# A nanobody against methylmalonyl-CoA epimerase, mutation by mutation

This site asks a binder to satisfy several kinds of chemistry at once. Acidic side chains, basic side chains and hydrophobic groups share one surface, so a charge that suits one patch may be repelled by another, and any polar group that gets buried needs a partner. The target was methylmalonyl-CoA epimerase from an unclassified member of candidate division Zixibacteria, possibly a single domain of it, and the binder was a 122-residue nanobody. All structures here were modeled, and every effect on binding is a prediction drawn from them.

Target sequence: MIEKIAHIGIAVRDIEKHLSLYRDVMGMKVGERVKVPDQGVEVVFLETGDTKIELLQPLNEDANINKFLEKRGEGQHHICLEVDDIEAELRKLEENGIQLIDKKPRKGACGEMVAFLHPKSTGGVLIELEQKKK

Starting nanobody: QVQLQESGGGLVQAGGSLRLSCAAAGRIDSNWNIGWFRQAPGKEREFVGTMNWVSGSTYYADSVKGRFIISRDNAKNTVYLQMNSLKPEDTAVYYCAALYFNEYGVRTLAYWGQGTQVTVSS

This is the structural model for those sequences.
Amino acid sequence: MIEKIAHIGIAVRDIEKHLSLYRDVMGMKVGERVKVPDQGVEVVFLETGDTKIELLQPLNEDANINKFLEKRGEGQHHICLEVDDIEAELRKLEENGIQLIDKKPRKGACGEMVAFLHPKSTGGVLIELEQKKK
Amino acid sequence: QVQLQESGGGLVQAGGSLRLSCAAAGRIDSNWNIGWFRQAPGKEREFVGTMNWVSGSTYYADSVKGRFIISRDNAKNTVYLQMNSLKPEDTAVYYCAALYFNEYGVRTLAYWGQGTQVTVSS
Repeated sequence: MIEKIAHIGIAVRDIEKHLSLYRDVMGMKVGERVKVPDQGVEVVFLETGDTKIELLQPLNEDANINKFLEKRGEGQHHICLEVDDIEAELRKLEENGIQLIDKKPRKGACGEMVAFLHPKSTGGVLIELEQKKK
Repeated sequence: QVQLQESGGGLVQAGGSLRLSCAAAGRIDSNWNIGWFRQAPGKEREFVGTMNWVSGSTYYADSVKGRFIISRDNAKNTVYLQMNSLKPEDTAVYYCAALYFNEYGVRTLAYWGQGTQVTVSS
């Protein structure tokens, strides 16, 4: 089952510039900040009750997320949905003809099991599933 | 599909050097990085370094920065990991990986080689 929105990812060019709004003006608490070298990004989480905002910044000028930023600009990048059983959800989605990027779960930025749906099946929204910690 | 074959592992004394090779087969373009990872016994696989296939831009883990160098042979589909000033804690099975990134800049595929053992004796 889908439990909740785990986080909303926002692609940015510079985390610190955006923290001036979220942390300094809006007063949000800054959570975990993590480098994810195999994805080419640095991320920081902003706490908002039961969900989070995740800011994603390129690690360098050649990081692959720069292709997104050049084409789409800064803005919403993905929605992450927490699920109780990621393998069961992936089977259900596939059985219902939903295209998957990840047919099997993989480890995400913080070690949690994740999988992406293909945007062609979701109206162009990049959706990530994240396994609820048991 | 991308196929990877590592070679060049072995036994080396602390302070020594070793060069690993990763031969890649398949279609690879600017959407791919070739990365090096390692796994010591009883530990999780950890990131060592990565190179964008076309641009040649690299990024390294702090634990190896300045000691390890990733390069590519322009005449071959081969990526190298030059390991200098080796320490006993560098002992691990080393894997190369081909990492594909979609239009969102998200890694959506990873192909792994079989691994090559590096042992650094004190």

Numbering runs sequentially along each chain and follows no antibody scheme. Mutations were always in the nanobody, and each mutant was built on and compared with the reference, the best design up to that point.

## 1. E103K and R107Q

The first mutant carried E103K and R107Q in CDR3, and predicted affinity worsened. Nanobody R107 had formed a salt bridge with target D38, while lying near the like charge of target R106. Glutamine hydrogen-bonded to target Q39 but gave up the bridge. Lysine replaced a glutamate that only grazed target F68 and brought positive charge close to target R72. Either could have hurt, and nanobody Y104 also lost contact with target G124.

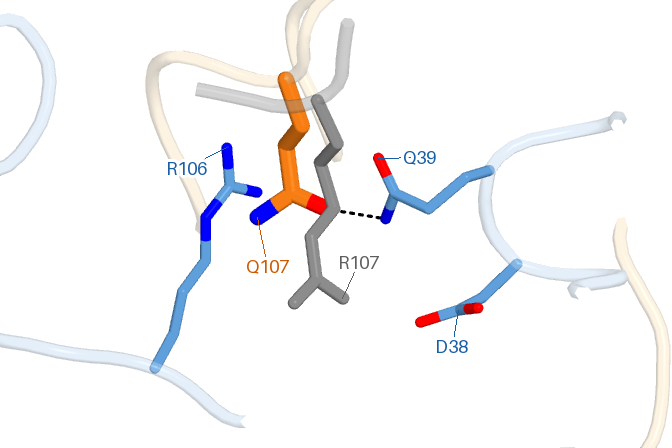
R107Q beside target D38, Q39 and R106, with the old side chain in gray, the new one in orange and target residues in blue. The close-ups each come from a single predicted structure, whose polar contacts are dashed; only those that persist from model to model count as bonds in the text.

## 2. Y59F and Y104L

With Y59F in CDR2 and Y104L in CDR3, predicted binding fell sharply, and the nanobody could not be placed reliably. Its Y59 had rested against target P37 and L59. Its Y104 had nestled among target F68, H77, P119 and L126 and hydrogen-bonded to the backbone of G124. Leucine has neither the ring nor the hydroxyl, making it the likelier culprit, though it was not tested alone.

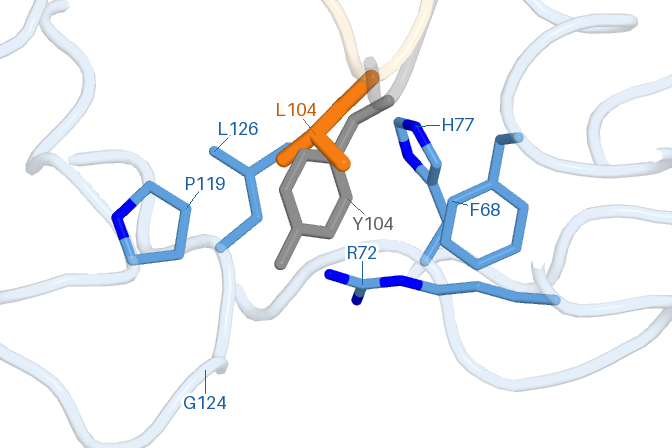
Y104L among target F68, R72, H77, P119, G124 and L126.

## 3. L99D and G105S

Taken together, L99D and G105S in CDR3 appeared to disfavor binding strongly, leaving no trustworthy model of the complex. Nanobody L99 had leaned on target D38, so aspartate would probably have set acid against acid. Nanobody G105 had brushed target Q39, N64 and I65, where a side chain might not fit.

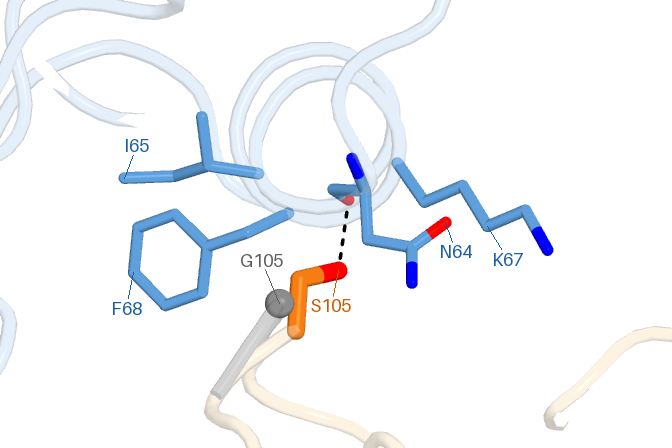
G105S near target N64, I65, K67 and F68.

## 4. Y59W and G105R

The Y59W/G105R mutant showed much poorer predicted binding, again with an uncertain placement. Both mutations added bulk, tryptophan where tyrosine had met target P37 and L59, and arginine where glycine had skirted target N64 and I65. Crowding was plausible at either site.

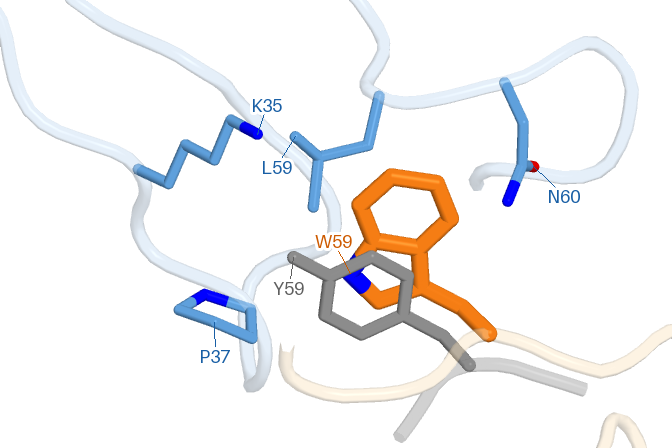
Y59W near target K35, P37, L59 and N60.

## 5. N52K and L99R

As a result of N52K in CDR2 and L99R in CDR3, computed affinity increased. Asparagine had hardly reached target N64, whereas lysine lay along target D62 and hydrogen-bonded to its backbone. Arginine kept leucine's contact with target D38 and added a bond to that backbone too. Both placed positive charge by an acid, which probably offset the loss of nanobody R107's salt bridge. Nanobody F101 and E103 also gained main-chain bonds to target K67 and F68, respectively. This mutant became the reference.

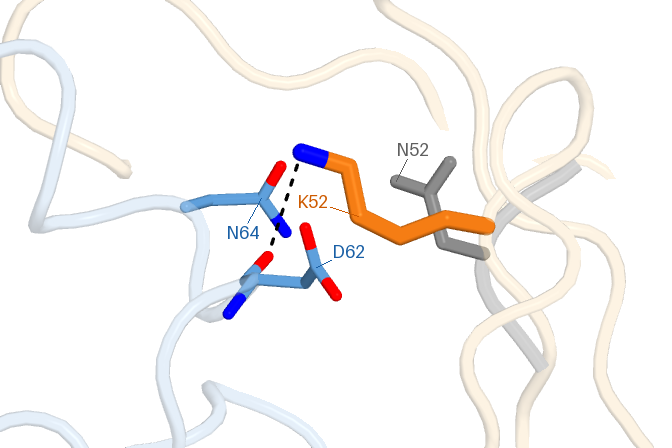
N52K beside target D62 and N64.

## 6. N33Q and E103L

N33Q in CDR1 and E103L in CDR3 were predicted to leave the nanobody less able to bind. Glutamine gained a hydrogen bond to target N64, and leucine settled against target K67, F68 and K71 while keeping the main-chain bond. However, nanobody F37 lost target D38, and nanobody F101 lost its bond to K67. Removing an acid from a basic neighborhood may also have cost something.

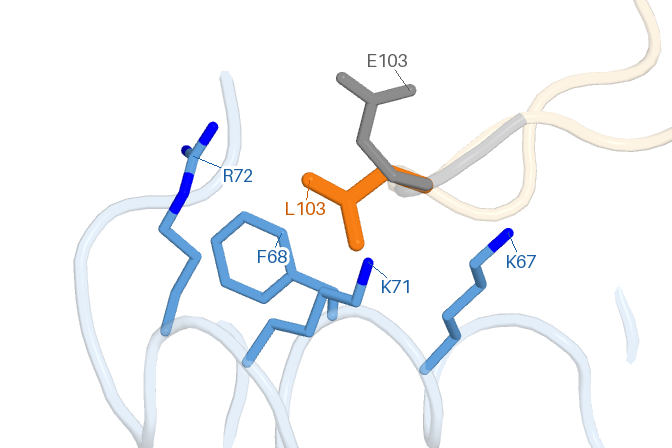
E103L beside target K67, F68, K71 and R72.

## 7. T58R and R107N

Next came T58R in CDR2 and R107N, and predicted affinity was roughly maintained. Threonine had only skimmed target N60, and arginine found no lasting partner. Asparagine removed the like charge near target R106 and kept the backbone bond to it. Nanobody N33 and Y59 gained hydrogen bonds while its F37 lost a contact, with no net benefit. The reference stayed.

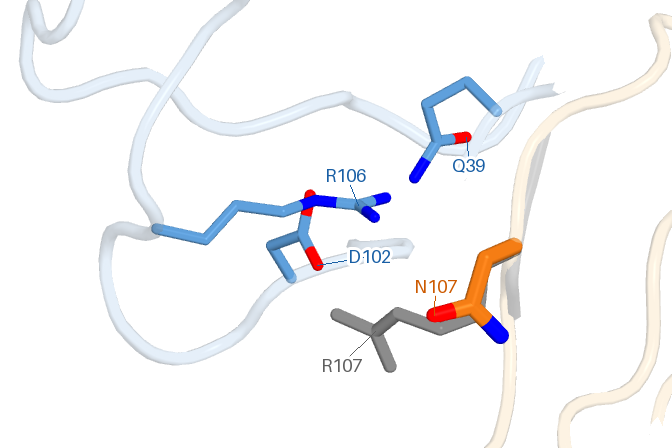
R107N near target Q39, D102 and R106.

## 8. F101S

With F101S alone in CDR3, predicted binding fell steeply, and no dependable binding mode emerged. Phenylalanine had covered target N64 while its backbone bonded to target K67. Serine could in principle make that bond, so the ring presumably mattered, as contact surface or as support for the loop.

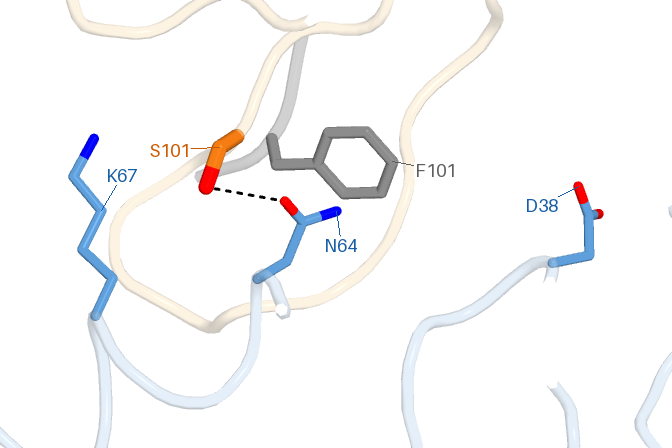
F101S near target D38, N64 and K67.

## 9. I28M and T108V

Together, I28M in CDR1 and T108V in CDR3 appeared to favor binding in the model. Neither residue at 28 engaged the target steadily, and valine sat against target I101 as threonine had. Swapping a hydroxyl for a methyl should suit that hydrophobic neighbor, but the unchanged contacts did not explain the gain. Both mutations were carried forward.

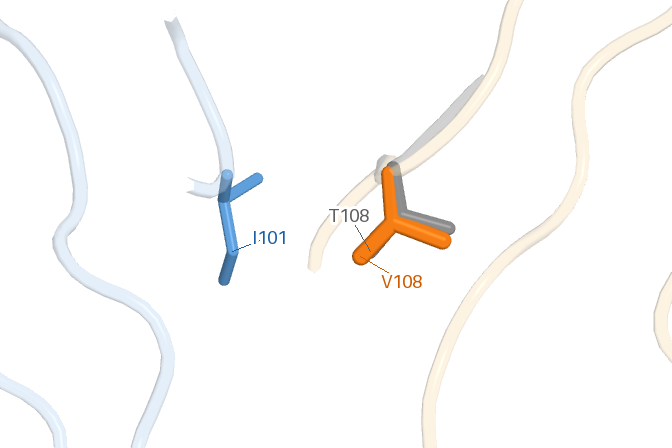
T108V against target I101.

## 10. G105V

The G105V mutant showed far poorer predicted binding and could not be positioned with confidence. Here the glycine, which lightly touched target N64 and I65, was changed alone. Valine probably lacked room or could not adopt glycine's backbone conformation, which would also fit the serine and arginine mutants.

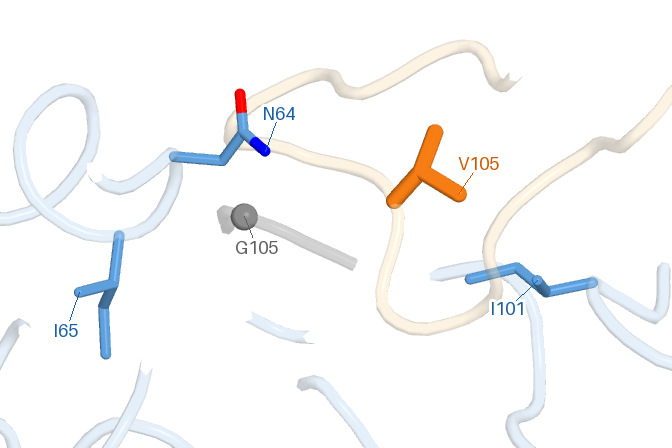
G105V laid onto the earlier design's pose, near target N64, I65 and I101.

## 11. R107T

As a result of R107T, predicted affinity increased. Arginine, already without its salt bridge, still faced the positive charge of target R106. Threonine removed that charge, kept the backbone bond and added a hydrogen bond to target Q39, while nanobody N33 bonded to target N64. Since the asparagine and glutamine mutants had not improved, threonine's compact shape may have mattered too, although their accompanying mutations blurred the comparison. This became the reference.

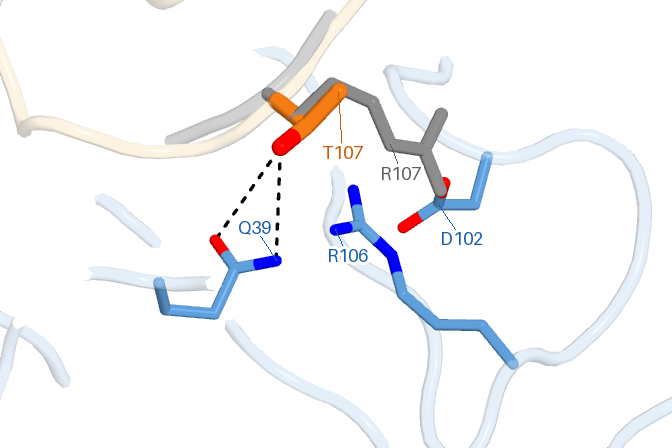
R107T near target Q39, D102 and R106.

## 12. S57G and Y59R

S57G and Y59R in CDR2 were predicted to leave the nanobody better able to bind. Glycine surrendered serine's hydrogen bond to target D62, but nanobody S55 picked one up. Where tyrosine had rested on target P37 and L59, arginine lay against Q39 and bonded to the backbones of P37, D38 and D62, a natural role for a guanidinium among carbonyls. Nanobody R99 also gained a salt bridge with target D38. The pair was kept, with the credit undivided.

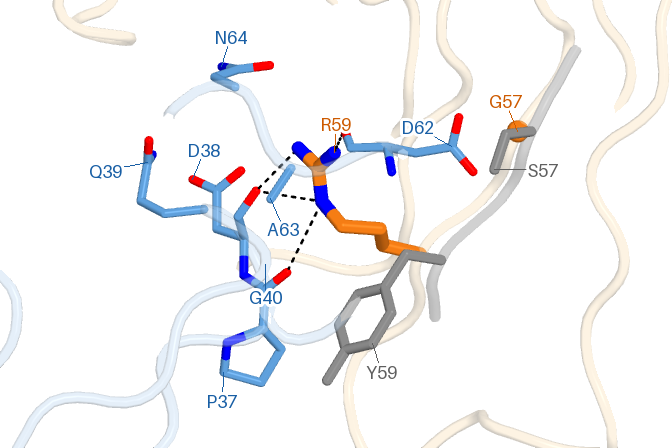
Y59R and S57G beside target P37, D38, Q39, D62 and N64.

## 13. N102Y and V106I

With N102Y and V106I introduced in CDR3, predicted affinity worsened greatly. Tyrosine reached target H118 and P119, where asparagine had only grazed K67 and I101. Isoleucine kept target F116 but traded I101 for L126. Nanobody E103 gained a salt bridge with target K71, while nanobody S55 lost target D62 and nanobody F101 came off target K67. The bulk may have shifted the loop, but the contacts hardly explained so large a drop.

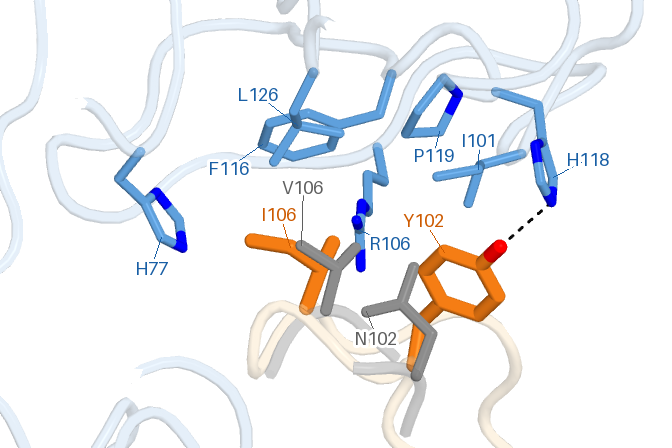
V106I and N102Y near target I101, F116, H118, P119 and L126.

## 14. R99K

Taken on its own, R99K appeared to disfavor binding in the prediction. Arginine's salt bridge with target D38 vanished, and lysine made no steady contact. Charge alone was evidently insufficient, and arginine's reach and forked hydrogen-bonding head probably made the difference.

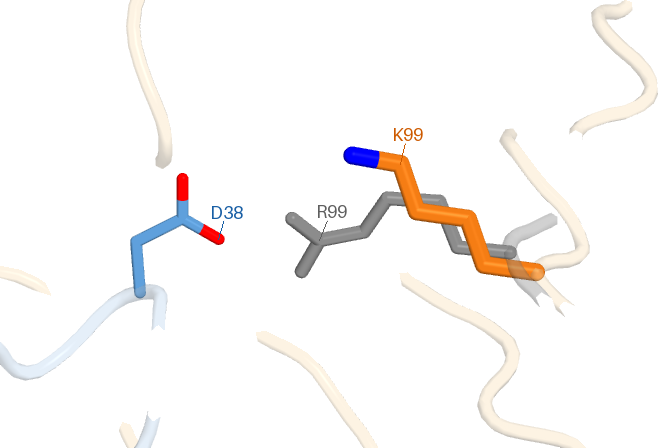
R99K beside target D38.

## 15. K52R

The K52R mutant showed better predicted binding. By now lysine merely lay against target D62, and arginine kept that contact while restoring the bond to its backbone. Nanobody R59 gained contacts with target D38 and N64, and nanobody N31 with target K67, suggesting a snugger fit overall. This became the reference.

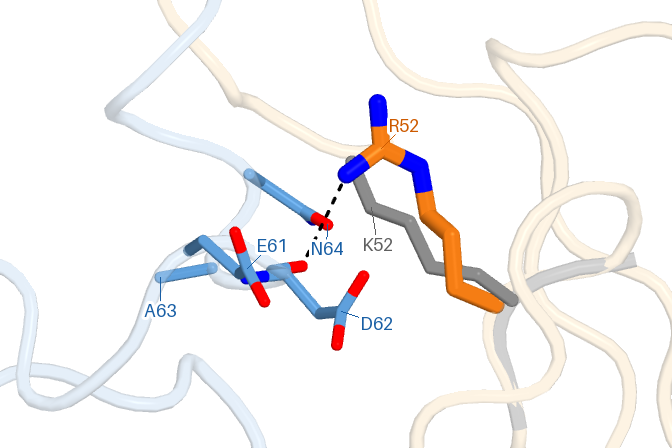
K52R beside target E61, D62, A63 and N64.

## 16. R59F and T107E

As a result of R59F and T107E, computed affinity decreased sharply. Phenylalanine returned to tyrosine's old place against target P37 and L59, abandoning arginine's hydrogen bonds to target D38, D62 and N64. Glutamate kept the backbone bond to target R106 but formed no salt bridge. Nanobody N31, N33 and F101 also lost contacts. The missing arginine network was the likelier cause, though it was not isolated.

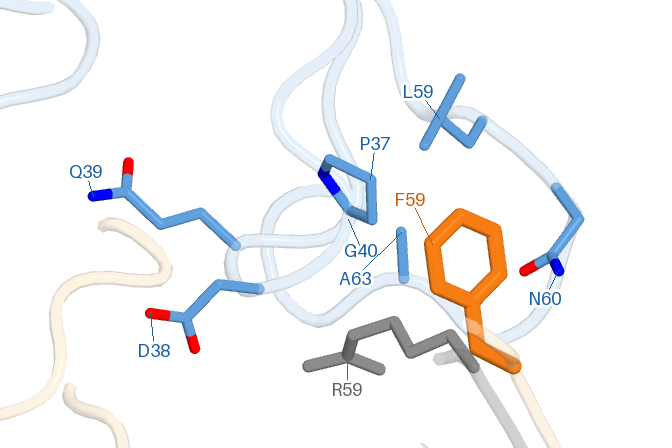
R59F near target P37, D38, Q39 and L59.

## 17. N102K and G105A

N102K and G105A were predicted to leave the nanobody far less able to bind, with no convincing placement. The glycine's backbone had been hydrogen-bonded to target N64, and even a methyl may have disturbed it. Lysine could also have been repelled by target K67, which asparagine had brushed.

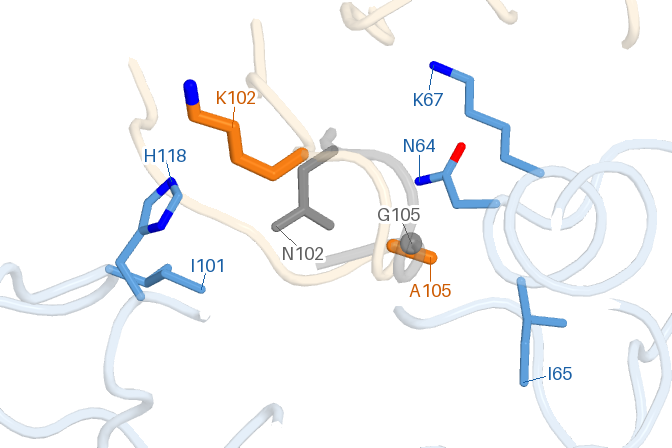
G105A and N102K near target N64, I65, K67, I101 and H118.

## 18. T107W

With T107W, predicted affinity worsened. Tryptophan kept the backbone bond to target R106 and also lay against that residue, but nanobody R59 lost its close contact with target D38 and Q39, and nanobody N31 loosened from target K67. The large ring apparently gained locally at the expense of the wider fit.

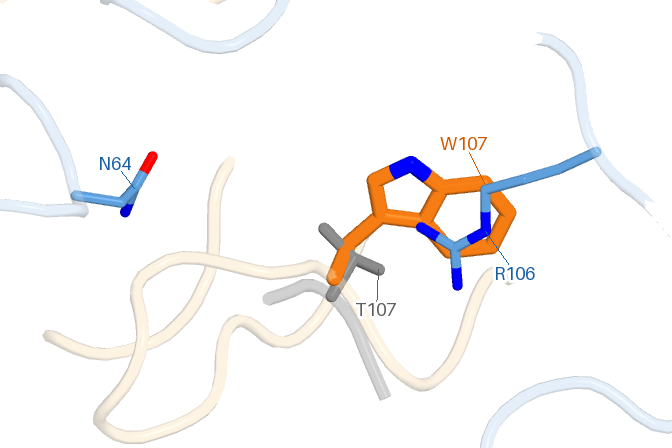
T107W near target N64 and R106.

## The final design

The best design overall was mutant 15, carrying I28M, N52R, S57G, Y59R, L99R, R107T and T108V. Its interface was modeled with confidence, and its predicted binding was far better than the starting nanobody's.

Final nanobody: QVQLQESGGGLVQAGGSLRLSCAAAGRMDSNWNIGWFRQAPGKEREFVGTMRWVSGGTRYADSVKGRFIISRDNAKNTVYLQMNSLKPEDTAVYYCAARYFNEYGVTVLAYWGQGTQVTVSS

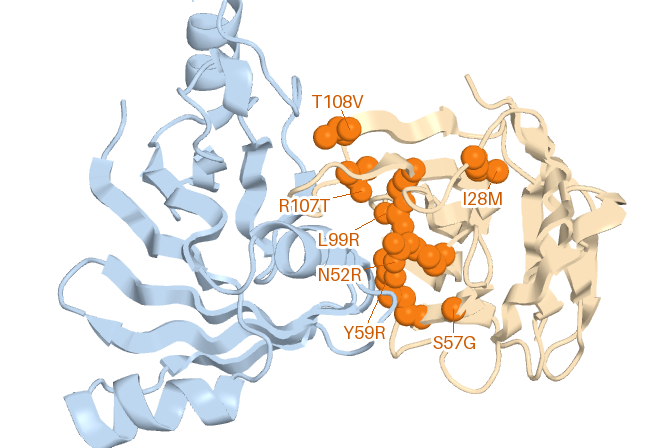
The final complex, with the target in pale blue, the nanobody in pale orange and side chains that differ from the start as orange spheres.

## What this target wants

The predictions favored arginines at nanobody positions 52, 59 and 99, facing the acids and backbone carbonyls around target D38 and D62. Arginine beat lysine directly at 52 and 99, while the evidence at 59 came from paired mutations.

In CDR3 they favored an aromatic ring at 101, against target N64 and K67, and glycine at 105, where every mutant with a side chain lost its reliable placement. Threonine, small and neutral, did best at 107 beside target R106. The best design also held Y104 among target F68, H77, P119 and L126, and valines at 106 and 108 near target I101, though none of these was tested alone. Nanobody N31, N33 and S55 supplied hydrogen bonds, and framework E44 paired with target K107.

The predictions argued against bulk or positive charge at 107 and, less directly, against an acid at 99, enlarging 102 and 106 together, or replacing E103 near the target's basic residues. Extra contacts at a mutated residue were no guarantee of a predicted gain when contacts elsewhere gave way.